Q: The target is the DNA mismatch repair protein MutS-like N-terminal domain-containing protein from Bacteroides, and the binder is a 94-residue minibinder. Every structure here is a computed model, and every verdict on binding comes from how those modelled interfaces score, not from a measurement.
Target sequence: MIELFDNLKNIYPDKIILLRIDNYYELYREDAKRASGVLHINALTRIVNDEDISVIRFHMQDLSRNLEKLVRGGLKVAIYDDKL
Starting binder sequence: DYYYIFHLDPGEYSYRLKLEIKYPKNEELEKKIKKIIEKAKKNFEIIELSKSETTTSLYQELPKSEENLKKILEFLKKLREILIKYEISIIELI

Modelled complex:
């Protein structure tokens, strides 16, 4: 999942990337730090391959509300959502 | 399997949205997605960028307003509801 995020950030470096994981959306790294103040959600630390990564997650039912907050905060947003 | 990438960019005077969706060849899903896009065309001046049996892309730019933001959010919500129902139907068939 972090590899997909890094690939999407290479394509869209100026956008906040939201990835759907199960019933949640997640933001990583600097995106999580930028979004934390706008969403009023504290970023947590997750260890991936011995690296500390900032993470924000929220339930997918909150997508519309949180997307609205991000956009009103002036942030460009890209949402990646897939199903098997 | 399907995926989508949905972009919503606030500019100085407008919202820019872009959607690329790839979906499996399924007549019911394709029909529902086309219906939502046609309904969106009536509510926005949506420019359809590309279309095939399994891929749809669209781009739209709307003036910044509370009404247009609500319309964009509602469009995404309806699209997601259709995709989620499709997932449930696949699970039940197995």
């Amino acid at each position: 999942m972090i590899e997909l995020f890094d690939n999407l950030k290479n394509i869209y470096p100026d956008k906040i990337i939201l990835l759907r994981i199960d019933n949640y959306y997640e933001l990583y790294r600097e995106d999580a730090k930028r979004a934390s103040g706008v969403l009023h959600i504290n970023a947590l630390t997750r260890i991936v391959n011995d690296e500390d990564i900032s993470v924000i997650r929220f339930h997918m039912q909150d997508l519309s509300r949180n997307l609205e907050k991000l956009v009103r905060g002036g942030l460009k947003v890209a949402i990646y959502d897939d199903k098997l | 399997d399907y995926y989508y990438i949905f972009h919503l960019d606030p500019g100085e005077y407008s919202y820019r949205l872009k959607l690329e969706i790839k979906y499996p060849k399924n007549e019911e899903l394709e029909k529902k997605i086309k219906k939502i896009i046609e309904k969106a065309k009536k509510n926005f001046e949506i420019i359809e960028l590309s279309k095939s049996e399994t891929t749809t892309s669209l781009y739209q730019e709307l003036p910044k307003s509370e009404e247009n933001l609500k319309k964009i959010l509602e469009f995404l919500k309806k699209l997601r509801e259709i995709l989620i129902k499709y997932e449930i139907s696949i699970i039940e068939l197995i």
Evaluate the first mutant, with two swaps on the binder's first strand, Tyr3→Val and Tyr4→Met: better binder, worse binder, or equivalent?

A: Better binder, by prediction. In the starting design, Tyr3 lies against the target's Tyr80 and Asp82, while Tyr4 pairs with Asp81 through its backbone and also hydrogen-bonds to it. Val3 keeps only Tyr80. Met4 keeps the backbone pairing and the packing on Asp81 but loses the extra hydrogen bond. The likely reason is that slimmer side chains let the strand settle, since binder Asp1 now pairs with Lys83 and Tyr2 reaches Arg20. The two swaps come together, so neither can claim the gain alone. Both join the baseline.

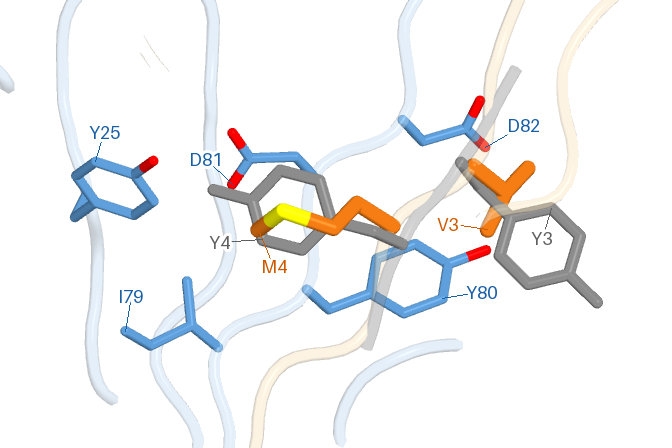
Binder swaps Tyr4→Met and Tyr3→Val near target Tyr25, Ile79, Tyr80, Asp81 and Asp82, with the old side chains in gray, the new ones in orange and the target's residues in blue. These views use one predicted model apiece and draw its polar contacts as dashes; some don't hold up in repeat predictions, and the text doesn't count them.

Q: Next, Ile5→Met on the same strand, Ile37→Ala on the first helix and Arg80→Met on the second helix. I'm worried this trio might wreck binding. Should I be?

A: Yes, binding is predicted to worsen, and the baseline stays put. Met5 actually touches more of the target than Ile5 did, adding Leu8, Tyr12 and Ile79 to Tyr80. Residue 37 has no steady target contact before or after. Arg80 changes most: it forms a salt bridge with the target's Asp81 and a hydrogen bond to Tyr25, and Met80 keeps only packing on Leu63. A neutral side chain cannot replace that charge pairing, which probably accounts for much of the loss, though the trio isn't separated here.

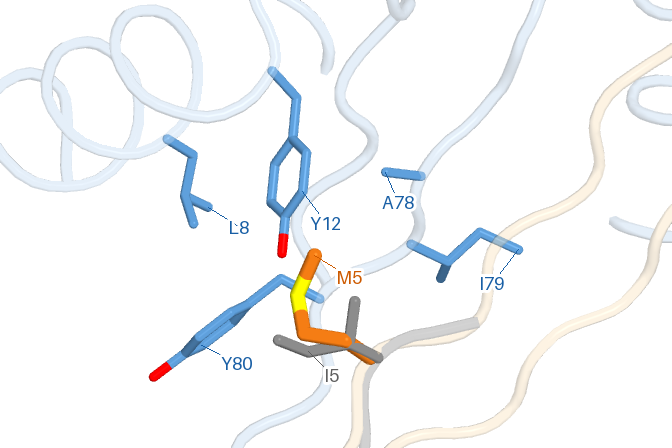
Binder swap Ile5→Met beside target Leu8, Tyr12, Ala78, Ile79 and Tyr80.

Q: Would Ile5→Met strengthen how the binder grips the target if it came instead with Ile36→Val on the first helix and Lys77→Glu on the second?

A: Yes, the grip is predicted to strengthen. Met5 packs on the target's Tyr12 as well as Tyr80, where Ile5 had only Tyr80. Lys77 hardly meets the target, whereas Glu77 packs on Ser64 and hydrogen-bonds to it. Residue 36 makes no steady contact in either form. The longer, flexible Met and the new polar contact at Ser64 are the plausible contributors, but their shares can't be split. The result does show that Met5 is compatible with a better design. All three swaps are carried forward.

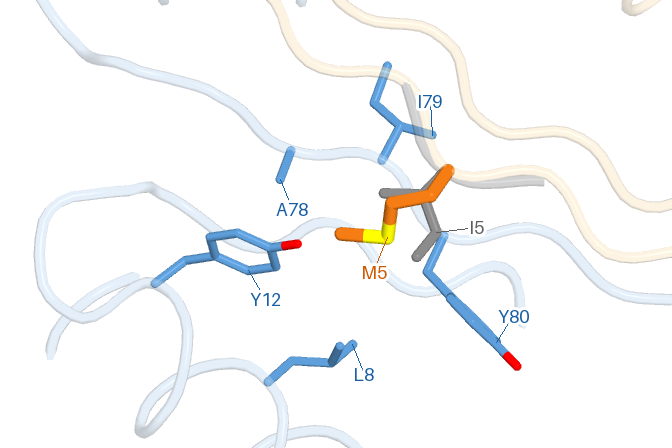
Binder swap Ile5→Met beside target Leu8, Tyr12, Ala78, Ile79 and Tyr80, this time in the mutant that also carries Ile36→Val and Lys77→Glu.

Q: Evaluate a mutant that works only on acidic residues: Asp9→Glu at the far end of the first strand, with Glu66→Asp and Glu87→Lys on the second helix. Better binder, worse binder, or equivalent?

A: Worse binder, according to the model, so the baseline is unchanged. Glu9 holds on to Asp9's salt bridge with the target's Lys15, and Asp66 holds on to Glu66's salt bridge with Arg72. Position 87 is where charge is reversed: Glu87 pairs with the target's Arg20, but Lys87 loses that partner and sits close to Lys83, another positive charge. That repulsion is the likeliest cost, although the two gentler swaps could also contribute.

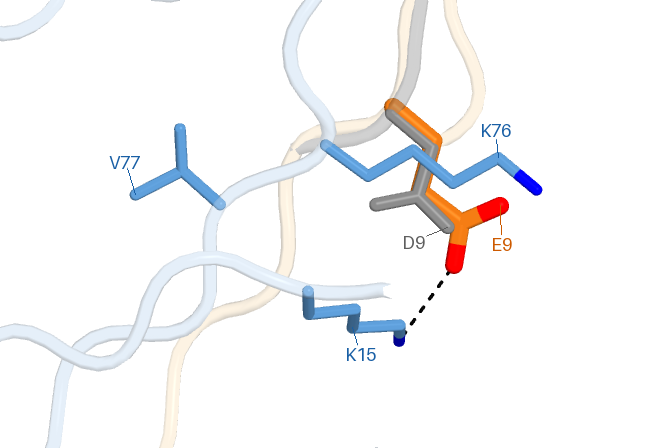
Binder swap Asp9→Glu near target Lys15, Lys76 and Val77.

Q: Now His7→Phe and Asp9→Glu on the first strand, plus Arg80→Met on the second helix. I'm worried they might wreck binding. Should I be?

A: Yes, weaker binding is expected, and none of the three is kept. Phe7 still packs on the target's Tyr12, Lys15 and Ala78, as His7 does, but the hydrogen bond to Lys15 disappears. Glu9 keeps its contacts with Lys15 and Lys76. Met80 again gives up the salt bridge with Asp81 and the hydrogen bond to Tyr25. The lost polar contacts at positions 7 and 80 fit the result. Tyr2 also loses its backbone pairing with Lys83, so the end of the strand is disturbed too.

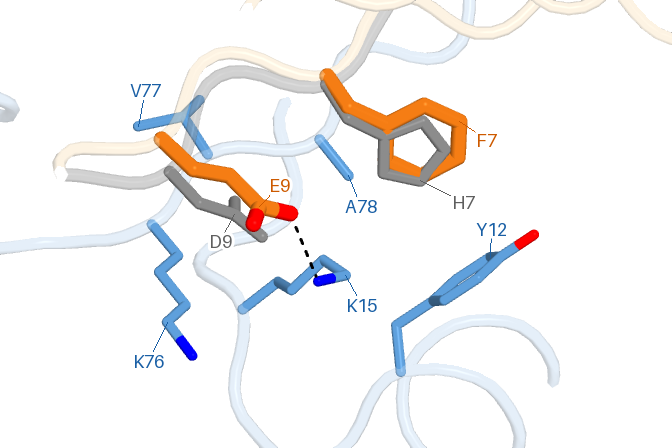
Binder swaps His7→Phe and Asp9→Glu near target Tyr12, Lys15, Lys76, Val77 and Ala78.

Q: Would His7→Phe strengthen how the binder grips the target if its partner were Ile84→Ser, near the end of the second helix?

A: No, the grip is predicted to weaken, and the baseline holds. Phe7 once more keeps the packing but not the hydrogen bond to the target's Lys15. Ile84 rests against Met60, a contact that Ser84 scarcely makes. Ser is small and polar, a poor match for a greasy methionine, so both swaps plausibly cost something.

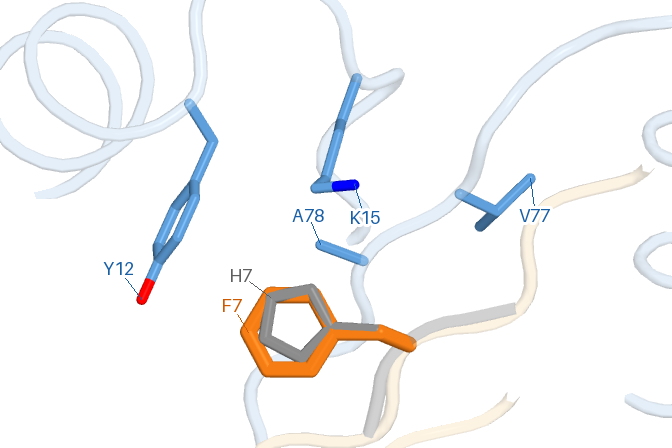
Binder swap His7→Phe near target Tyr12, Lys15, Val77 and Ala78.

Q: Evaluate Tyr2→Asn and Val3→Tyr at the start of the first strand, together with Glu87→Lys on the second helix: better binder, worse binder, or equivalent?

A: Worse binder, as predicted, so Tyr2, Val3 and Glu87 remain. Asn2 keeps the backbone pairing with the target's Lys83 and finds new contacts with Leu84, but gives up Tyr2's packing on Asp81 and Lys83. Tyr3 regains Asp82 alongside Tyr80. Lys87 gains a hydrogen bond to the backbone of Lys83 but swaps a salt bridge with Arg20 for a like charge close by. New contacts evidently don't guarantee a better score; the reversed charge is one likely reason here, and the smaller Asn2 may be another.

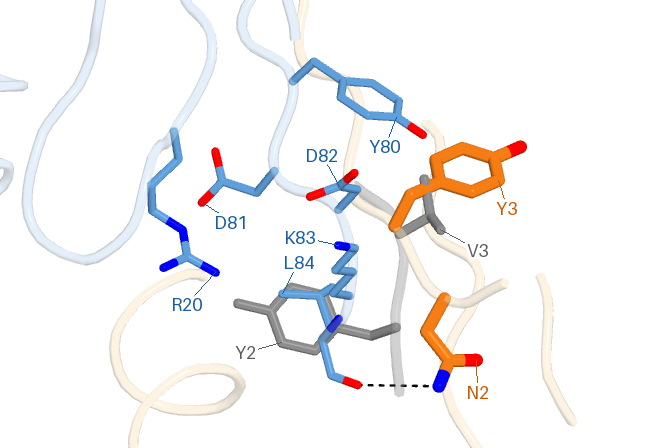
Binder swaps Tyr2→Asn and Val3→Tyr near target Arg20, Tyr80, Asp81, Asp82, Lys83 and Leu84.

Q: Phe6→His and Asp9→Thr fall on the first strand, and Ile91→Val near the tail of the second helix. I'm worried they might wreck binding. Should I be?

A: Yes, binding is predicted to worsen by a wide margin, and the baseline stands. Phe6 packs on the target's Ile79 and pairs with it through the backbone; His6 has no steady contact at all. Thr9 likewise has none, where Asp9 has its salt bridge with Lys15. Residue 91 is marginal in both forms. A more polar ring suits Ile79 poorly, and Thr carries no charge to offer Lys15, so either swap could help dislodge the strand.

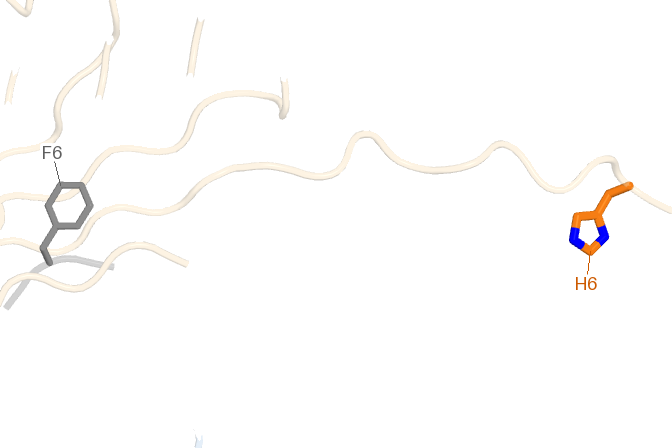
Binder swap Phe6→His, with the old binder laid onto the new pose and no target residue close enough to be drawn.

Q: Would a different set, Phe6→Met and His7→Gln on the first strand with Leu69→Phe on the second helix, strengthen how the binder grips the target?

A: No, a weaker grip is predicted, and all three are dropped. The direct contacts look mostly intact. Met6 keeps both the packing and the backbone pairing with the target's Ile79. Gln7 keeps the hydrogen bond to Lys15 but no longer packs on it. Phe69 still covers Glu68 and Arg72 and adds Val71. Elsewhere, Glu77 loses its hydrogen bond to Ser64. These modest changes don't clearly explain the drop.

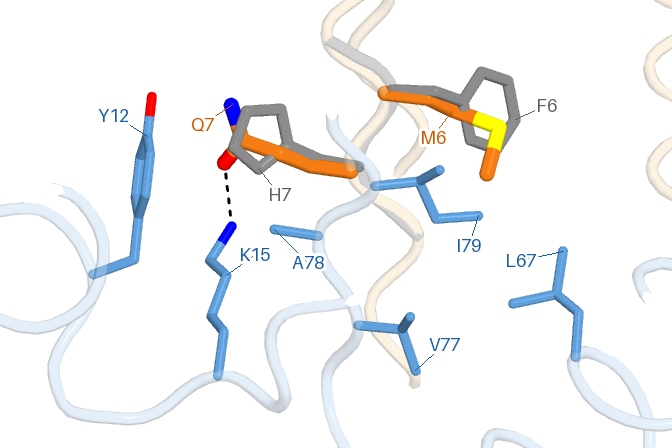
Binder swaps His7→Gln and Phe6→Met near target Tyr12, Lys15, Leu67, Val77, Ala78 and Ile79.

Q: Evaluate Phe6→Leu on the first strand with Glu66→Phe and Ile90→Phe on the second helix: better binder, worse binder, or equivalent?

A: Worse binder, on the computed evidence, and the baseline is kept. Leu6 retains the packing and backbone pairing with the target's Ile79. Glu66 has a salt bridge with Arg72; Phe66 packs on Ser64, Arg65 and Glu68 instead. Residue 90 matters little to the contacts either way. Trading a charge pair for an aromatic ring among polar and charged neighbors is the likeliest problem, with the smaller Leu6 a possible second.

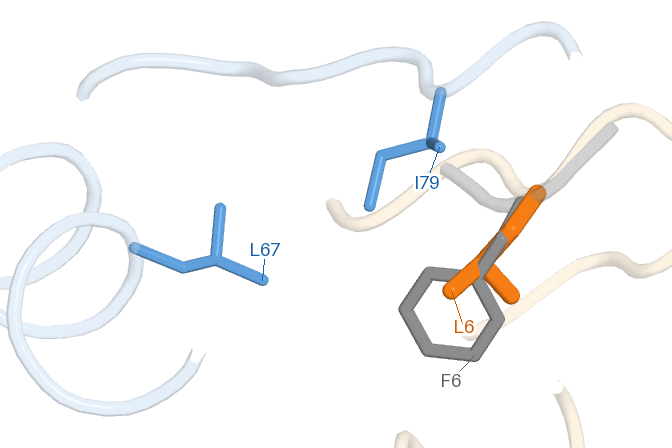
Binder swap Phe6→Leu near target Leu67 and Ile79.

Q: Two swaps on the second helix now, Leu73→Gly and Leu76→Lys. I'm worried they might wreck binding. Should I be?

A: Yes, a large loss is predicted, and both leucines stay. Leu73 packs on the target's Leu67 and Glu68, and Gly73 has no side chain with which to do so. Leu76 only grazes the target, while Lys76 forms a salt bridge with Asp81 and a hydrogen bond to Tyr25, though it also comes close to the like-charged Arg20. Since Lys76 gains contacts, the hole left at 73 is the more natural suspect, but the pair isn't tested apart.

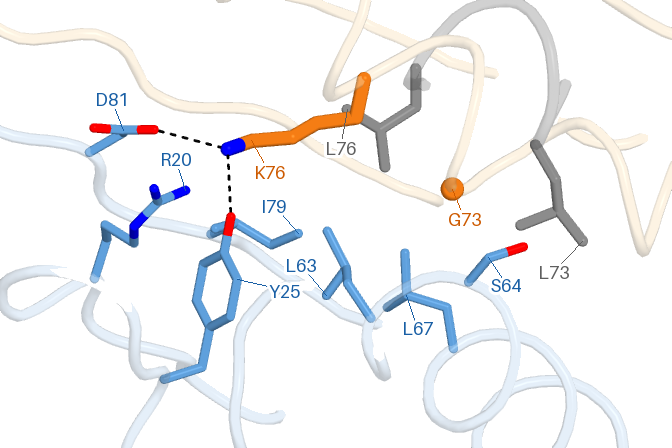
Binder swaps Leu76→Lys and Leu73→Gly near target Arg20, Tyr25, Leu63, Ser64, Leu67, Ile79 and Asp81.

Q: Would Glu66→Gln, Leu69→Arg and Ile84→Leu, all on the second helix, strengthen how the binder grips the target?

A: No, the model expects a weaker grip, so the baseline carries on. Gln66 has no charge to pair with the target's Arg72 and makes no steady contact. Arg69 gains a salt bridge with Glu68, but it also sits near Arg72. Leu84 still packs on Met60. Taken together, the acidic partner of Arg72 is gone and a positive charge has arrived beside it, which plausibly outweighs the new salt bridge.

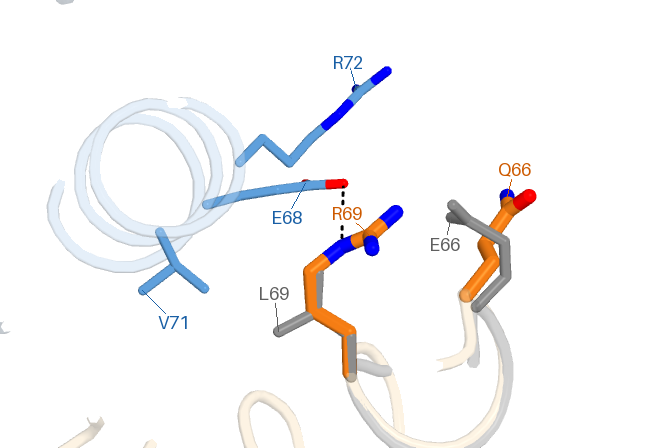
Binder swaps Leu69→Arg and Glu66→Gln near target Glu68, Val71 and Arg72.

Q: Evaluate Val3→Ile on the first strand with Leu73→Gln and Glu87→Lys on the second helix: better binder, worse binder, or equivalent?

A: Worse binder, by prediction, and nothing is carried over. Ile3 packs on the target's Tyr80 just as Val3 does. Gln73 makes several hydrogen bonds, to Ser64 and to the backbone of Gln61, Leu63 and Ser64, but leaves Leu67 and Glu68. Lys87 bonds to the backbone of Leu84 and loses the salt bridge with Arg20. Losing greasy contact with Leu67 and reversing the charge at 87 both fit the decline, despite the added hydrogen bonds.

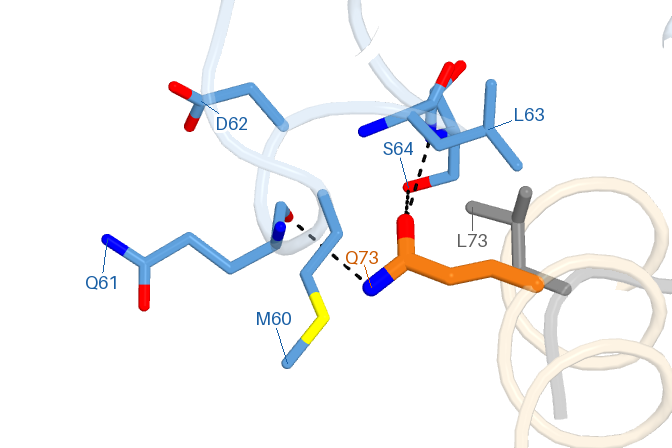
Binder swap Leu73→Gln, with the old binder laid onto the new pose, near target Met60, Gln61, Asp62, Leu63 and Ser64.

Q: Three swaps on the first strand: Met4→Tyr, Met5→Tyr and Pro10→Ile. I'm worried they might wreck binding. Should I be?

A: Yes, binding is predicted to worsen greatly, and the baseline remains. Tyr4 keeps the packing and backbone pairing with the target's Asp81. Tyr5 holds Tyr80 but loses Tyr12. Pro10 packs on Val71, Gly74, Leu75 and Lys76, and Ile10 reaches only the first two. Tyr2 also loses its side-chain packing on Asp81 and Lys83. Bulky rings at neighboring positions may strain the strand, and the poorer fit at 10 may add to that; the trio doesn't say which dominates.

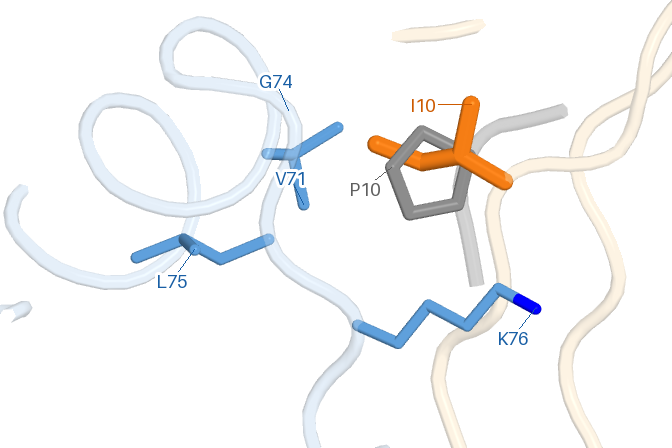
Binder swap Pro10→Ile near target Val71, Gly74, Leu75 and Lys76.

Q: Would trimming or reshaping greasy residues, with Val3→Ala on the first strand and Leu76→Ile and Ile84→Val on the second helix, strengthen how the binder grips the target?

A: No, the grip is predicted to weaken, and the original three stay. Ala3 still touches the target's Tyr80, Val84 still packs on Met60, and residue 76 is peripheral in both forms. Glu77 loses its packing on Ser64. The contacts explain little here; slightly less greasy surface at 3 and 84 is a tentative reason at best.

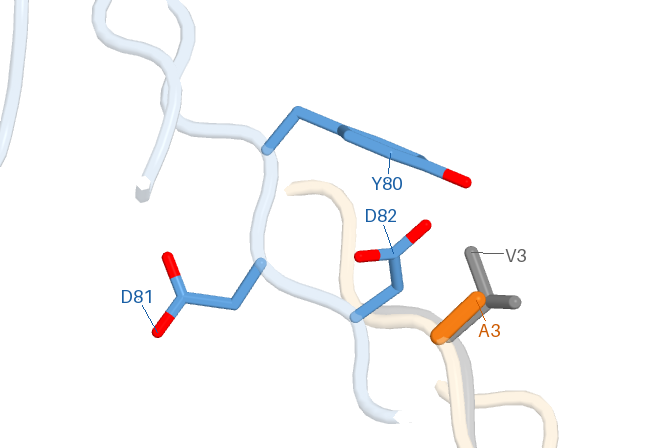
Binder swap Val3→Ala near target Tyr80, Asp81 and Asp82.

Q: Evaluate Pro10→Leu at the end of the first strand with Glu87→Lys on the second helix: better binder, worse binder, or equivalent?

A: Worse binder, and by a large predicted margin, so Pro10 and Glu87 are retained. The modelled binder takes up a different pose. Leu10 has no steady contact, whereas Pro10 packs on the target's Val71, Gly74, Leu75 and Lys76. Lys87 still packs on Lys83 but has lost the salt bridge with Arg20. The lost packing and the reversed charge are both plausible causes of the shift.

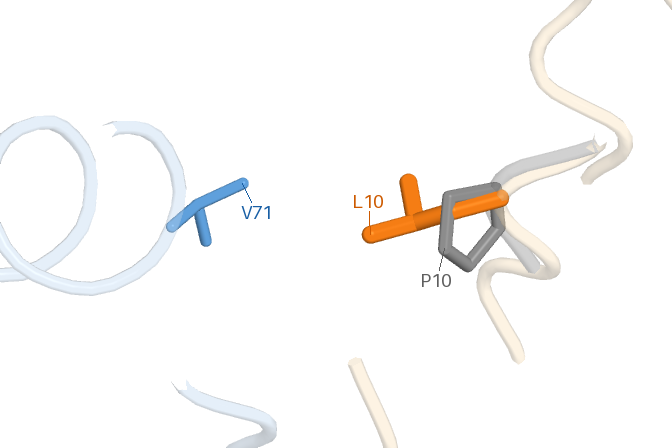
Binder swap Pro10→Leu, with the old binder laid onto the new pose, near target Val71.

Q: Pro10→Leu again, this time with His7→Phe on the same strand. I'm worried the pair might wreck binding. Should I be?

A: Yes, binding is predicted to worsen, though not as severely as in the previous mutant, and the baseline is unchanged. Leu10 only brushes the target's Val71. Phe7 keeps its packing on Tyr12, Lys15 and Ala78 without the hydrogen bond to Lys15, and neighboring Asp9 loses its salt bridge with that same lysine. Weaker polar contact with Lys15 and the poorer fit at 10 together suit the result.

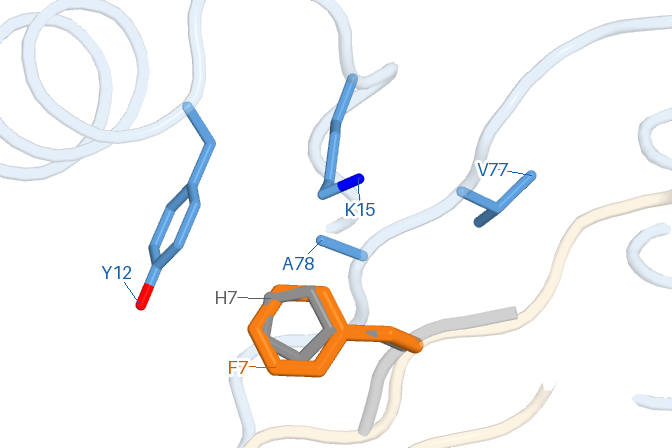
Binder swap His7→Phe near target Tyr12, Lys15, Val77 and Ala78.

Q: Which design is the overall best, then?

A: It is the one with Tyr3→Val, Tyr4→Met, Ile5→Met, Ile36→Val and Lys77→Glu, the baseline since the third mutant. It is predicted to bind better than the starting design.
Final binder sequence: DYVMMFHLDPGEYSYRLKLEIKYPKNEELEKKIKKVIEKAKKNFEIIELSKSETTTSLYQELPKSEENLKKILEFLEKLREILIKYEISIIELI

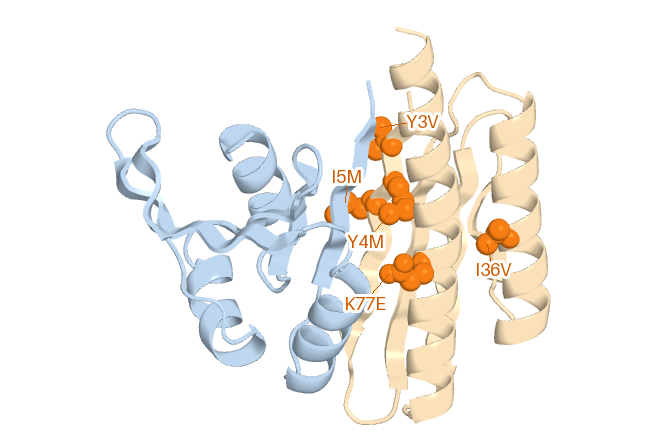
The whole final complex, with the target in pale blue, the binder in pale orange and the side chains that differ from the start as orange spheres.

Q: What does this target want from a binder?

A: The predictions favor a first strand that pairs along the target's edge from Val77 to Lys83, through the backbones of Tyr2, Met4, Phe6 and Leu8. Between them, Val3 suits Tyr80 and Met5 spans Tyr12 and Tyr80; mutants with Tyr, Ile or Ala at 3, or Tyr at 4 and 5, all score worse. Phe6 is the safest choice against Ile79: Met and Leu keep its contacts but sit in weaker mutants, and His loses them.

Lys15 favors a polar, packing His7 and an acidic Asp9. Phe7 recurs in weaker mutants, while Glu9 keeps the salt bridge and remains unresolved. Pro10 belongs against the loop around Gly74, since neither Leu nor Ile fills its place.

On the second helix, charge should complement the target: Glu66 for Arg72, Arg80 for Asp81 and Glu87 for Arg20. Lys87 appears only in weaker mutants, so positive charge near Arg20 and Lys83 is best avoided. Leu69, Leu73 and Ile84 supply greasy packing, with Leu73 against Leu67 looking especially valuable, and Glu77 adds a polar contact at Ser64. Most swaps were tested in company, so these are leanings, not isolated effects. The broader lesson is that new hydrogen bonds or salt bridges don't reliably repay lost packing or a misplaced charge.